Scientist: The target is the bacterial ribonuclease VapC: MTVLDASAVLAWLKAEPGAEQVQAALDRGDAVISAVNLAEVLSRFQDAGHDLRAVAQDLEVSGLRTLAFDREGAVESGVLRDVTRAAGLSLGDRACLALGQALGRPVLTADRAWATLGLPGEVTVIR

The starting design is a nanobody, numbered sequentially rather than by an antibody scheme: EVQLVESGGGLVQPGGSLRLSCTASGMTSKITRMGWYRQAPGNQRELAATIILMVLTEYADSVKGRFTISRDKNTVYLQMNSLKPEDTAVYYCHLAVPAEGEDPVEYWGQGTQVTVSS

Computed backbone of the complex, before any changes:
């Protein structure tokens, strides 16, 4: 499985450089996202009047699997605050990292600030 | 090999309508983004409309409210209403596929001429 943060999914939707890694994960059927990050992605399209439920369905059909944000994810997200504060990671970013740690799987992001993290586990900045 | 085939262009009077279509073939990945660009004589090619997945649409300000992009599987359509002489251009079907490297690989159709004139 490959965990995507919101910025990676947005980069893929916009066909931005580096999105080929996201496309590959979707094509293999092993792309997952935290429900928190799915909400962030959908929220980016609110002001344009899109049917967000239809967008969510399109993402699922494209191979993006959503995983619940549970108690363990919440605890780890809180624990991650100190080590991610300097990079400016949000609660949603930490939920993504927590999911990657819980699964023992790589995380893809388009946010260059994540390159400065010294966390256990694999984080790839696609840009 | 990826191929894009456009159709539906032609000559219309101002205020008229045309519907363009474009079918993509030879794809090995799911197509995420398809669209239409246009190029008037002496100008650079510019975005007219783009559709992401099946429902996320974006339009150039100059065509917003008059053009509607839609998609069915690997075929993209551009419904052009209330056409103006300034819409005269060659319209190119476009898709972009993420690729190894900095920029996506872009595929273009041969273009279909749209002429709006009395």
């Amino acid at each position: 499985m490959t965990v995507l943060d919101a910025s990676a999914v947005l980069a893929w939707l916009k066909a931005e450089p580096g999105a080929e890694q996201v496309q590959a994960a979707l094509d293999r059927g092993d792309a997952v996202i935290s429900a928190v990050n799915l909400a962030e992605v959908l929220s980016r399209f609110q002001d344009a009047g899109h049917d967000l439920r239809a967008v969510a369905q399109d993402l699922e059909v494209s191979g993006l699997r959503t995983l619940a944000f549970d108690r363990e994810g919440a605890v780890e997200s809180g624990v991650l605050r100190d080590v991610t504060r300097a990079a400016g990671l949000s609660l949603g970013d930490r939920a993504c990292l927590a999911l990657g740690q819980a699964l023992g799987r790589p995380v893809l992001t388009a946010d260059r600030a994540w390159a400065t993290l010294g966390l256990p586990g694999e984080v790839t900045v696609i840009r | 090999e990826v191929q894009l085939v456009e159709s539906g262009g032609g000559l219309v009077q101002p205020g008229g309508s045309l519907r363009l279509s474009c079918t993509a073939s030879g794809m090995t990945s799911k197509i995420t983004r398809m669209g239409w660009y246009r190029q008037a004589p002496g100008n650079q090619r510019e975005l007219a409309a783009t559709i992401i997945l099946m429902v996320l649409t974006e339009y150039a300000d100059s065509v917003k409210g008059r053009f509607t992009i839609s998609r069915d599987k690997n075929t993209v359509y551009l419904q052009m209403n209330s056409l103006k002489p300034e819409d005269t251009a060659v319209y190119y079907c476009h898709l972009a596929v993420p690729a190894e490297g900095e920029d996506p690989v872009e595929y273009w159709g041969q273009g279909t001429q749209v002429t709006v004139s009395s």

How does it sit on the target?

Colleague: The predictions do not settle on a placement. All structures and binding effects here are computed, not measured.

Scientist: What does A96→I do in the nanobody's CDR3?

Colleague: It ranks lower. Neither version has a reliable pose, so contacts cannot say why.

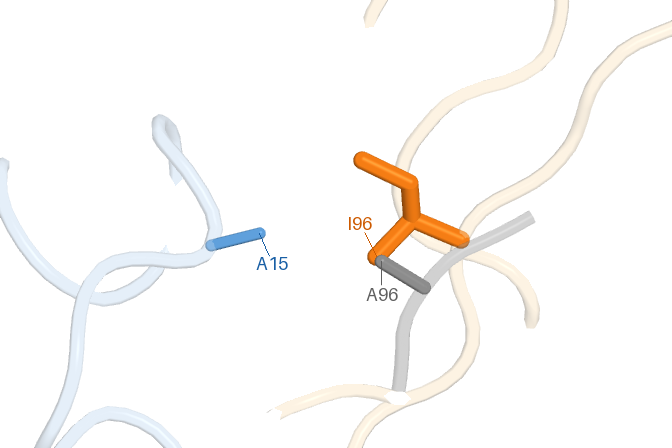
A96→I near target A15, with the old side chain gray, the new one orange and target residues blue. Here and below, any dashes link polar atoms that lie close in one sampled model; the text counts only contacts that most of the models share.

Scientist: And L53→Y, in CDR2?

Colleague: That underperforms in silico. With the larger aromatic side chain, the placement remains uncertain.

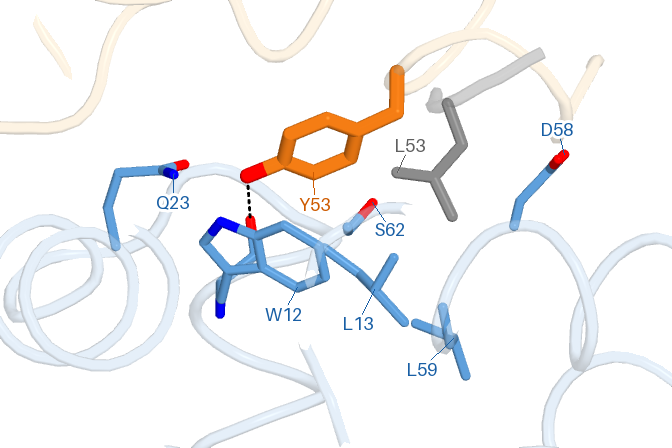
L53→Y with target W12, L13 and D58.

Scientist: What about P98→S in CDR3?

Colleague: It is predicted to be deleterious. Serine is more flexible and polar, but there is no dependable interface to interpret.

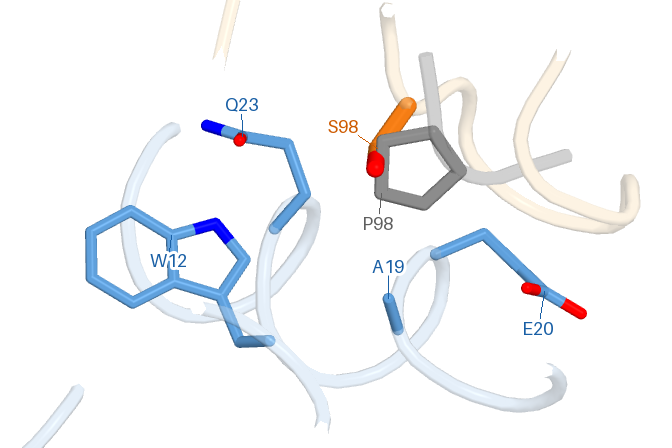
P98→S with target A19, E20 and Q23.

Scientist: How does T57→E + E102→Y fare, in CDR2 and CDR3?

Colleague: The pair ranks lower, and neither replacement can be singled out. The pose stays unresolved, and we keep the starting sequence.

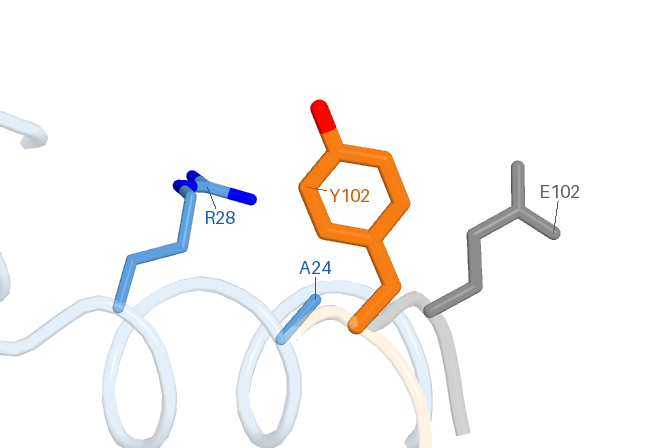
E102→Y with target A24 and R28, the old binder laid onto the new pose.

Scientist: What happens with L56→I in CDR2?

Colleague: It is expected to enhance affinity and becomes the working design. A credible pose emerges, with I56 against target F45, H50 and V55. Isoleucine branches closer to the backbone than leucine, which may suit this largely hydrophobic patch.

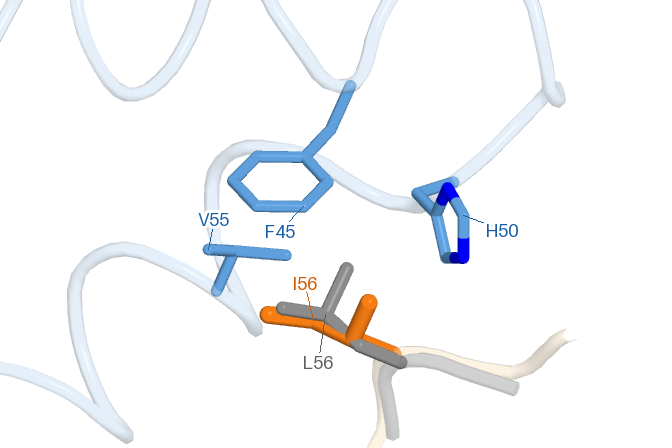
L56→I with target F45, H50 and V55.

Scientist: And E102→M in CDR3?

Colleague: It is predicted to be neutral, so E102 stays. Glutamate rests against target P17, while methionine only grazes it, suggesting that this contact matters little.

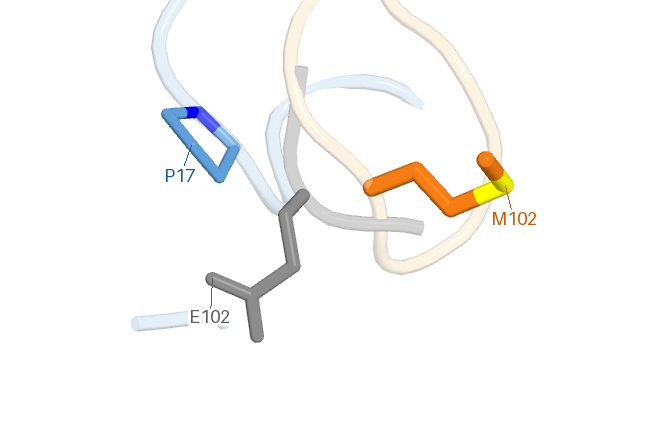
E102→M with target P17.

Scientist: What does P98→V do?

Colleague: This version ranks higher and is carried forward. Proline meets target A19 and E20; valine keeps those and adds A15 and Q23. Elsewhere, binder I56 reaches target L13, and binder E100 meets target A24, though close to the similarly charged D27. A small hydrophobic side chain seems to fit here, consistent with serine's result, although that came before the pose settled.

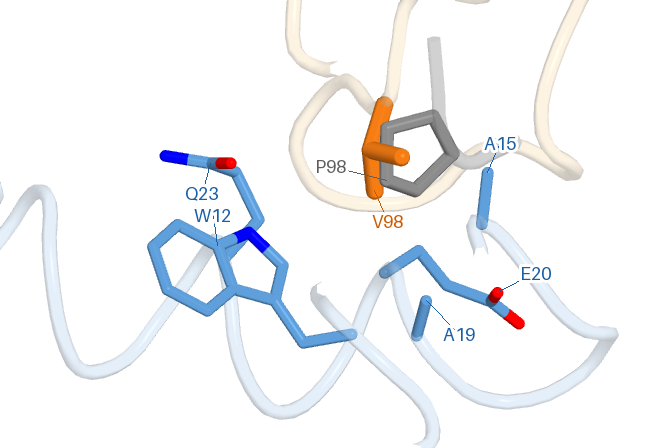
P98→V with target A15, A19, E20 and Q23.

Scientist: How about T32→Q + R33→Q in CDR1?

Colleague: Together they outperform in silico, and both join the working design. Threonine only brushes target W12, L13 and Q23, whereas Q32 nestles against W12 and L13 and hydrogen-bonds to the W12 backbone. Arginine bonds to the target's L13 backbone and leans on K14; Q33 bonds to the backbone of both. Binder V98 loses target E20.

Neutral amides may suit the exposed backbone at this helix end, without placing a positive charge beside K14. The trial cannot divide the credit.

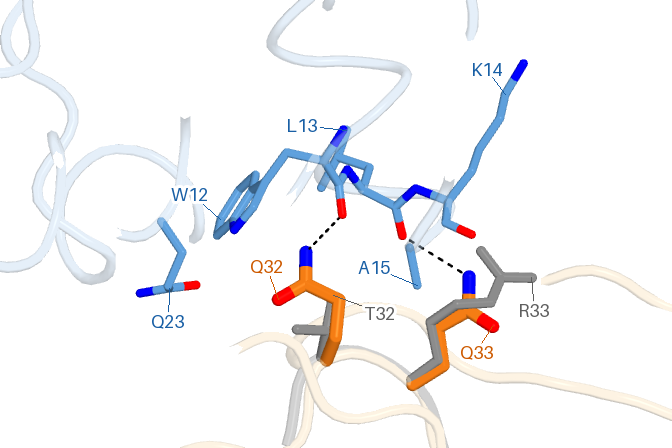
T32→Q + R33→Q with target W12, L13 and K14.

Scientist: What comes of I52→Y in CDR2?

Colleague: It ranks about the same, and I52 stays. Tyrosine extends the contact from target L13 to K14, but binder Q33 loses its hydrogen bonds to their backbone. The gain and loss may cancel.

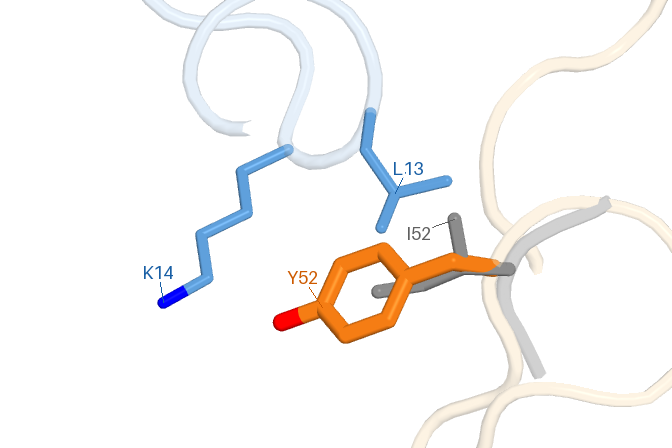
I52→Y with target L13 and K14.

Scientist: And Q32→I?

Colleague: No real change in affinity is expected, so we keep glutamine. Isoleucine still lies against target W12 and L13 without the hydrogen bond, while binder I56 picks up target H50. That bond appears dispensable.

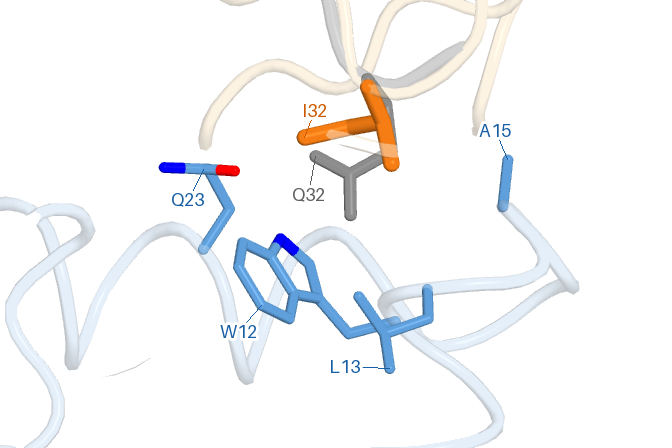
Q32→I with target W12 and L13.

Scientist: What about G101→Y in CDR3?

Colleague: This is predicted to be neutral and is not adopted. Glycine skims target E20, and tyrosine finds no lasting contact, so its ring probably has little to offer here.

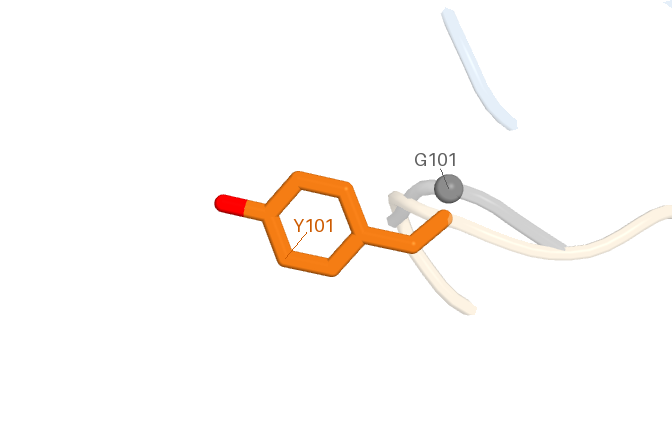
G101→Y, with no target residue close enough to be drawn.

Scientist: How does P104→Y fare in the same loop?

Colleague: It is expected to be a much weaker binder, so proline stays. Both residues touch target A15, and binder V98 even regains target E20, so the contacts do not explain the drop. Proline's rigidity may hold CDR3 in shape.

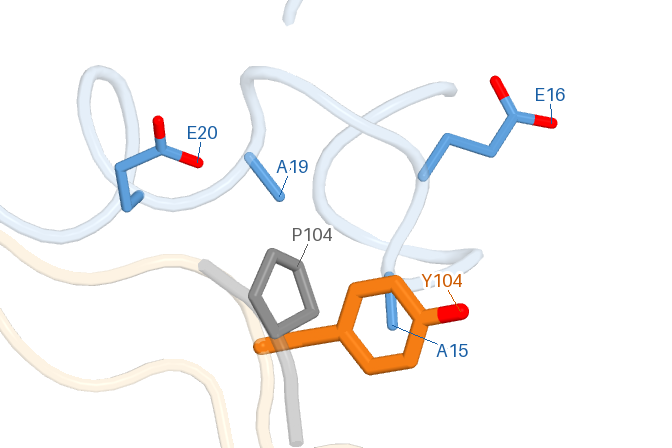
P104→Y with target A15, E16, A19 and E20.

Scientist: And L53→T + E102→W?

Colleague: The pair ranks far lower and is dropped. Leucine lies against target W12, L13 and D58; threonine keeps W12 and hydrogen-bonds to D58 but gives up L13. Binder V55 also loses target A54. At 102, both glutamate and tryptophan only graze target E20. Lost hydrophobic packing is a plausible cause, but tryptophan could contribute too.

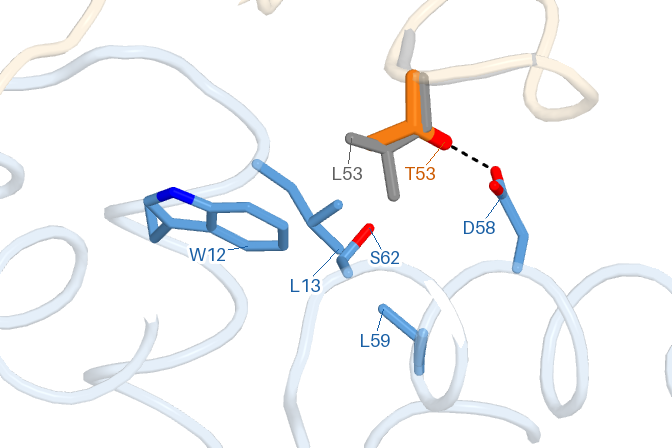
L53→T with target W12, L13 and D58.

Scientist: What does Q32→L do?

Colleague: It performs on a par in silico, and Q32 remains. Leucine loses the hydrogen bond, keeps target W12 and L13 and adds A15, while binder V98 recovers target E20. As with isoleucine, nonpolar contact seems to serve about as well as the amide.

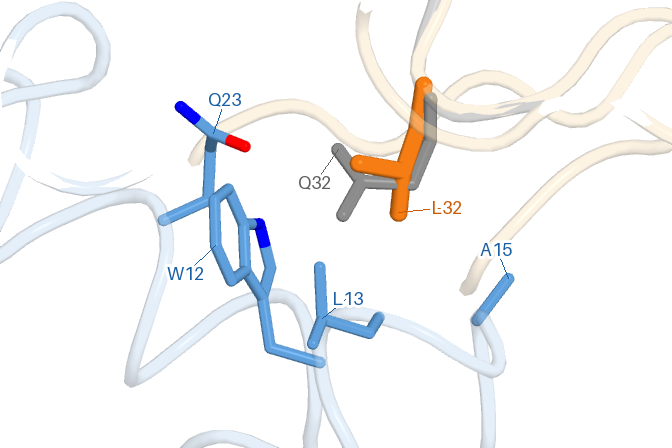
Q32→L with target W12, L13 and A15.

Scientist: And E100→A in CDR3?

Colleague: It is expected to be a stronger binder and becomes the working design. Alanine preserves the contact with target A24 while removing the negative charge beside target D27, which probably relieves repulsion.

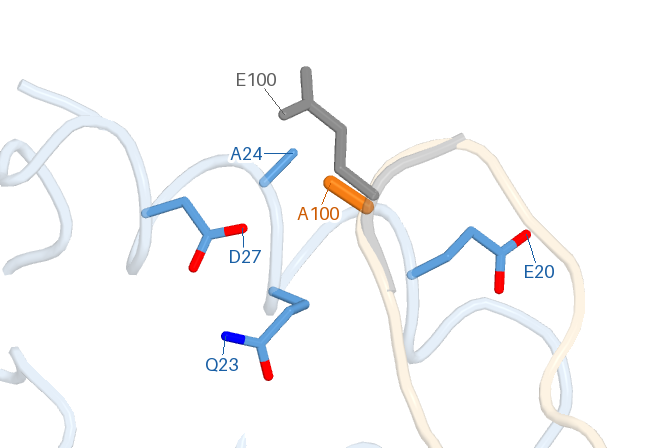
E100→A with target A24 and D27.

Scientist: Which design is best overall?

Colleague: The one carrying T32→Q + R33→Q + L56→I + P98→V + E100→A. It ranks far higher than the start, and its interface is predicted with confidence: EVQLVESGGGLVQPGGSLRLSCTASGMTSKIQQMGWYRQAPGNQRELAATIILMVITEYADSVKGRFTISRDKNTVYLQMNSLKPEDTAVYYCHLAVVAAGEDPVEYWGQGTQVTVSS

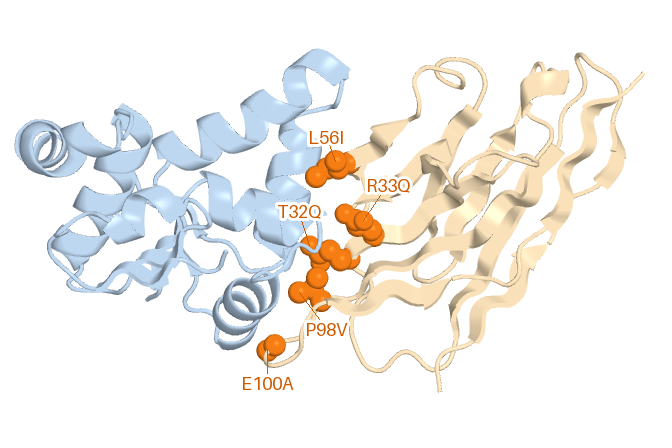
The final complex, with the target pale blue, the binder pale orange and side chains that differ from the start as orange spheres.

Scientist: So what does this target want from a binder?

Colleague: The predictions favor an aliphatic CDR2, with I52 on target L13, L53 on target W12, L13 and D58, and I56 on target L13, F45 and V55. The binder's own V55 meets target A54, V55 and D58. Backbone groups add hydrogen bonds, from binder M54 and V55 to target D58 and from binder T57 to target H50.

In CDR1, they favor glutamine at 33, bonding to the target's L13 and K14 backbone, and glutamine, isoleucine or leucine at 32 against target W12. In CDR3, they favor small nonpolar residues: V98 against target A15, A19 and Q23, A100 against A24, and P104 against A15.

They argue against an acidic residue near target D27, tyrosine in place of P104 and, less certainly, replacing L53. Extra bulk at 52 or 101 brings no predicted gain. Binder D103 still sits near target E20, a possible repulsion that remains untested.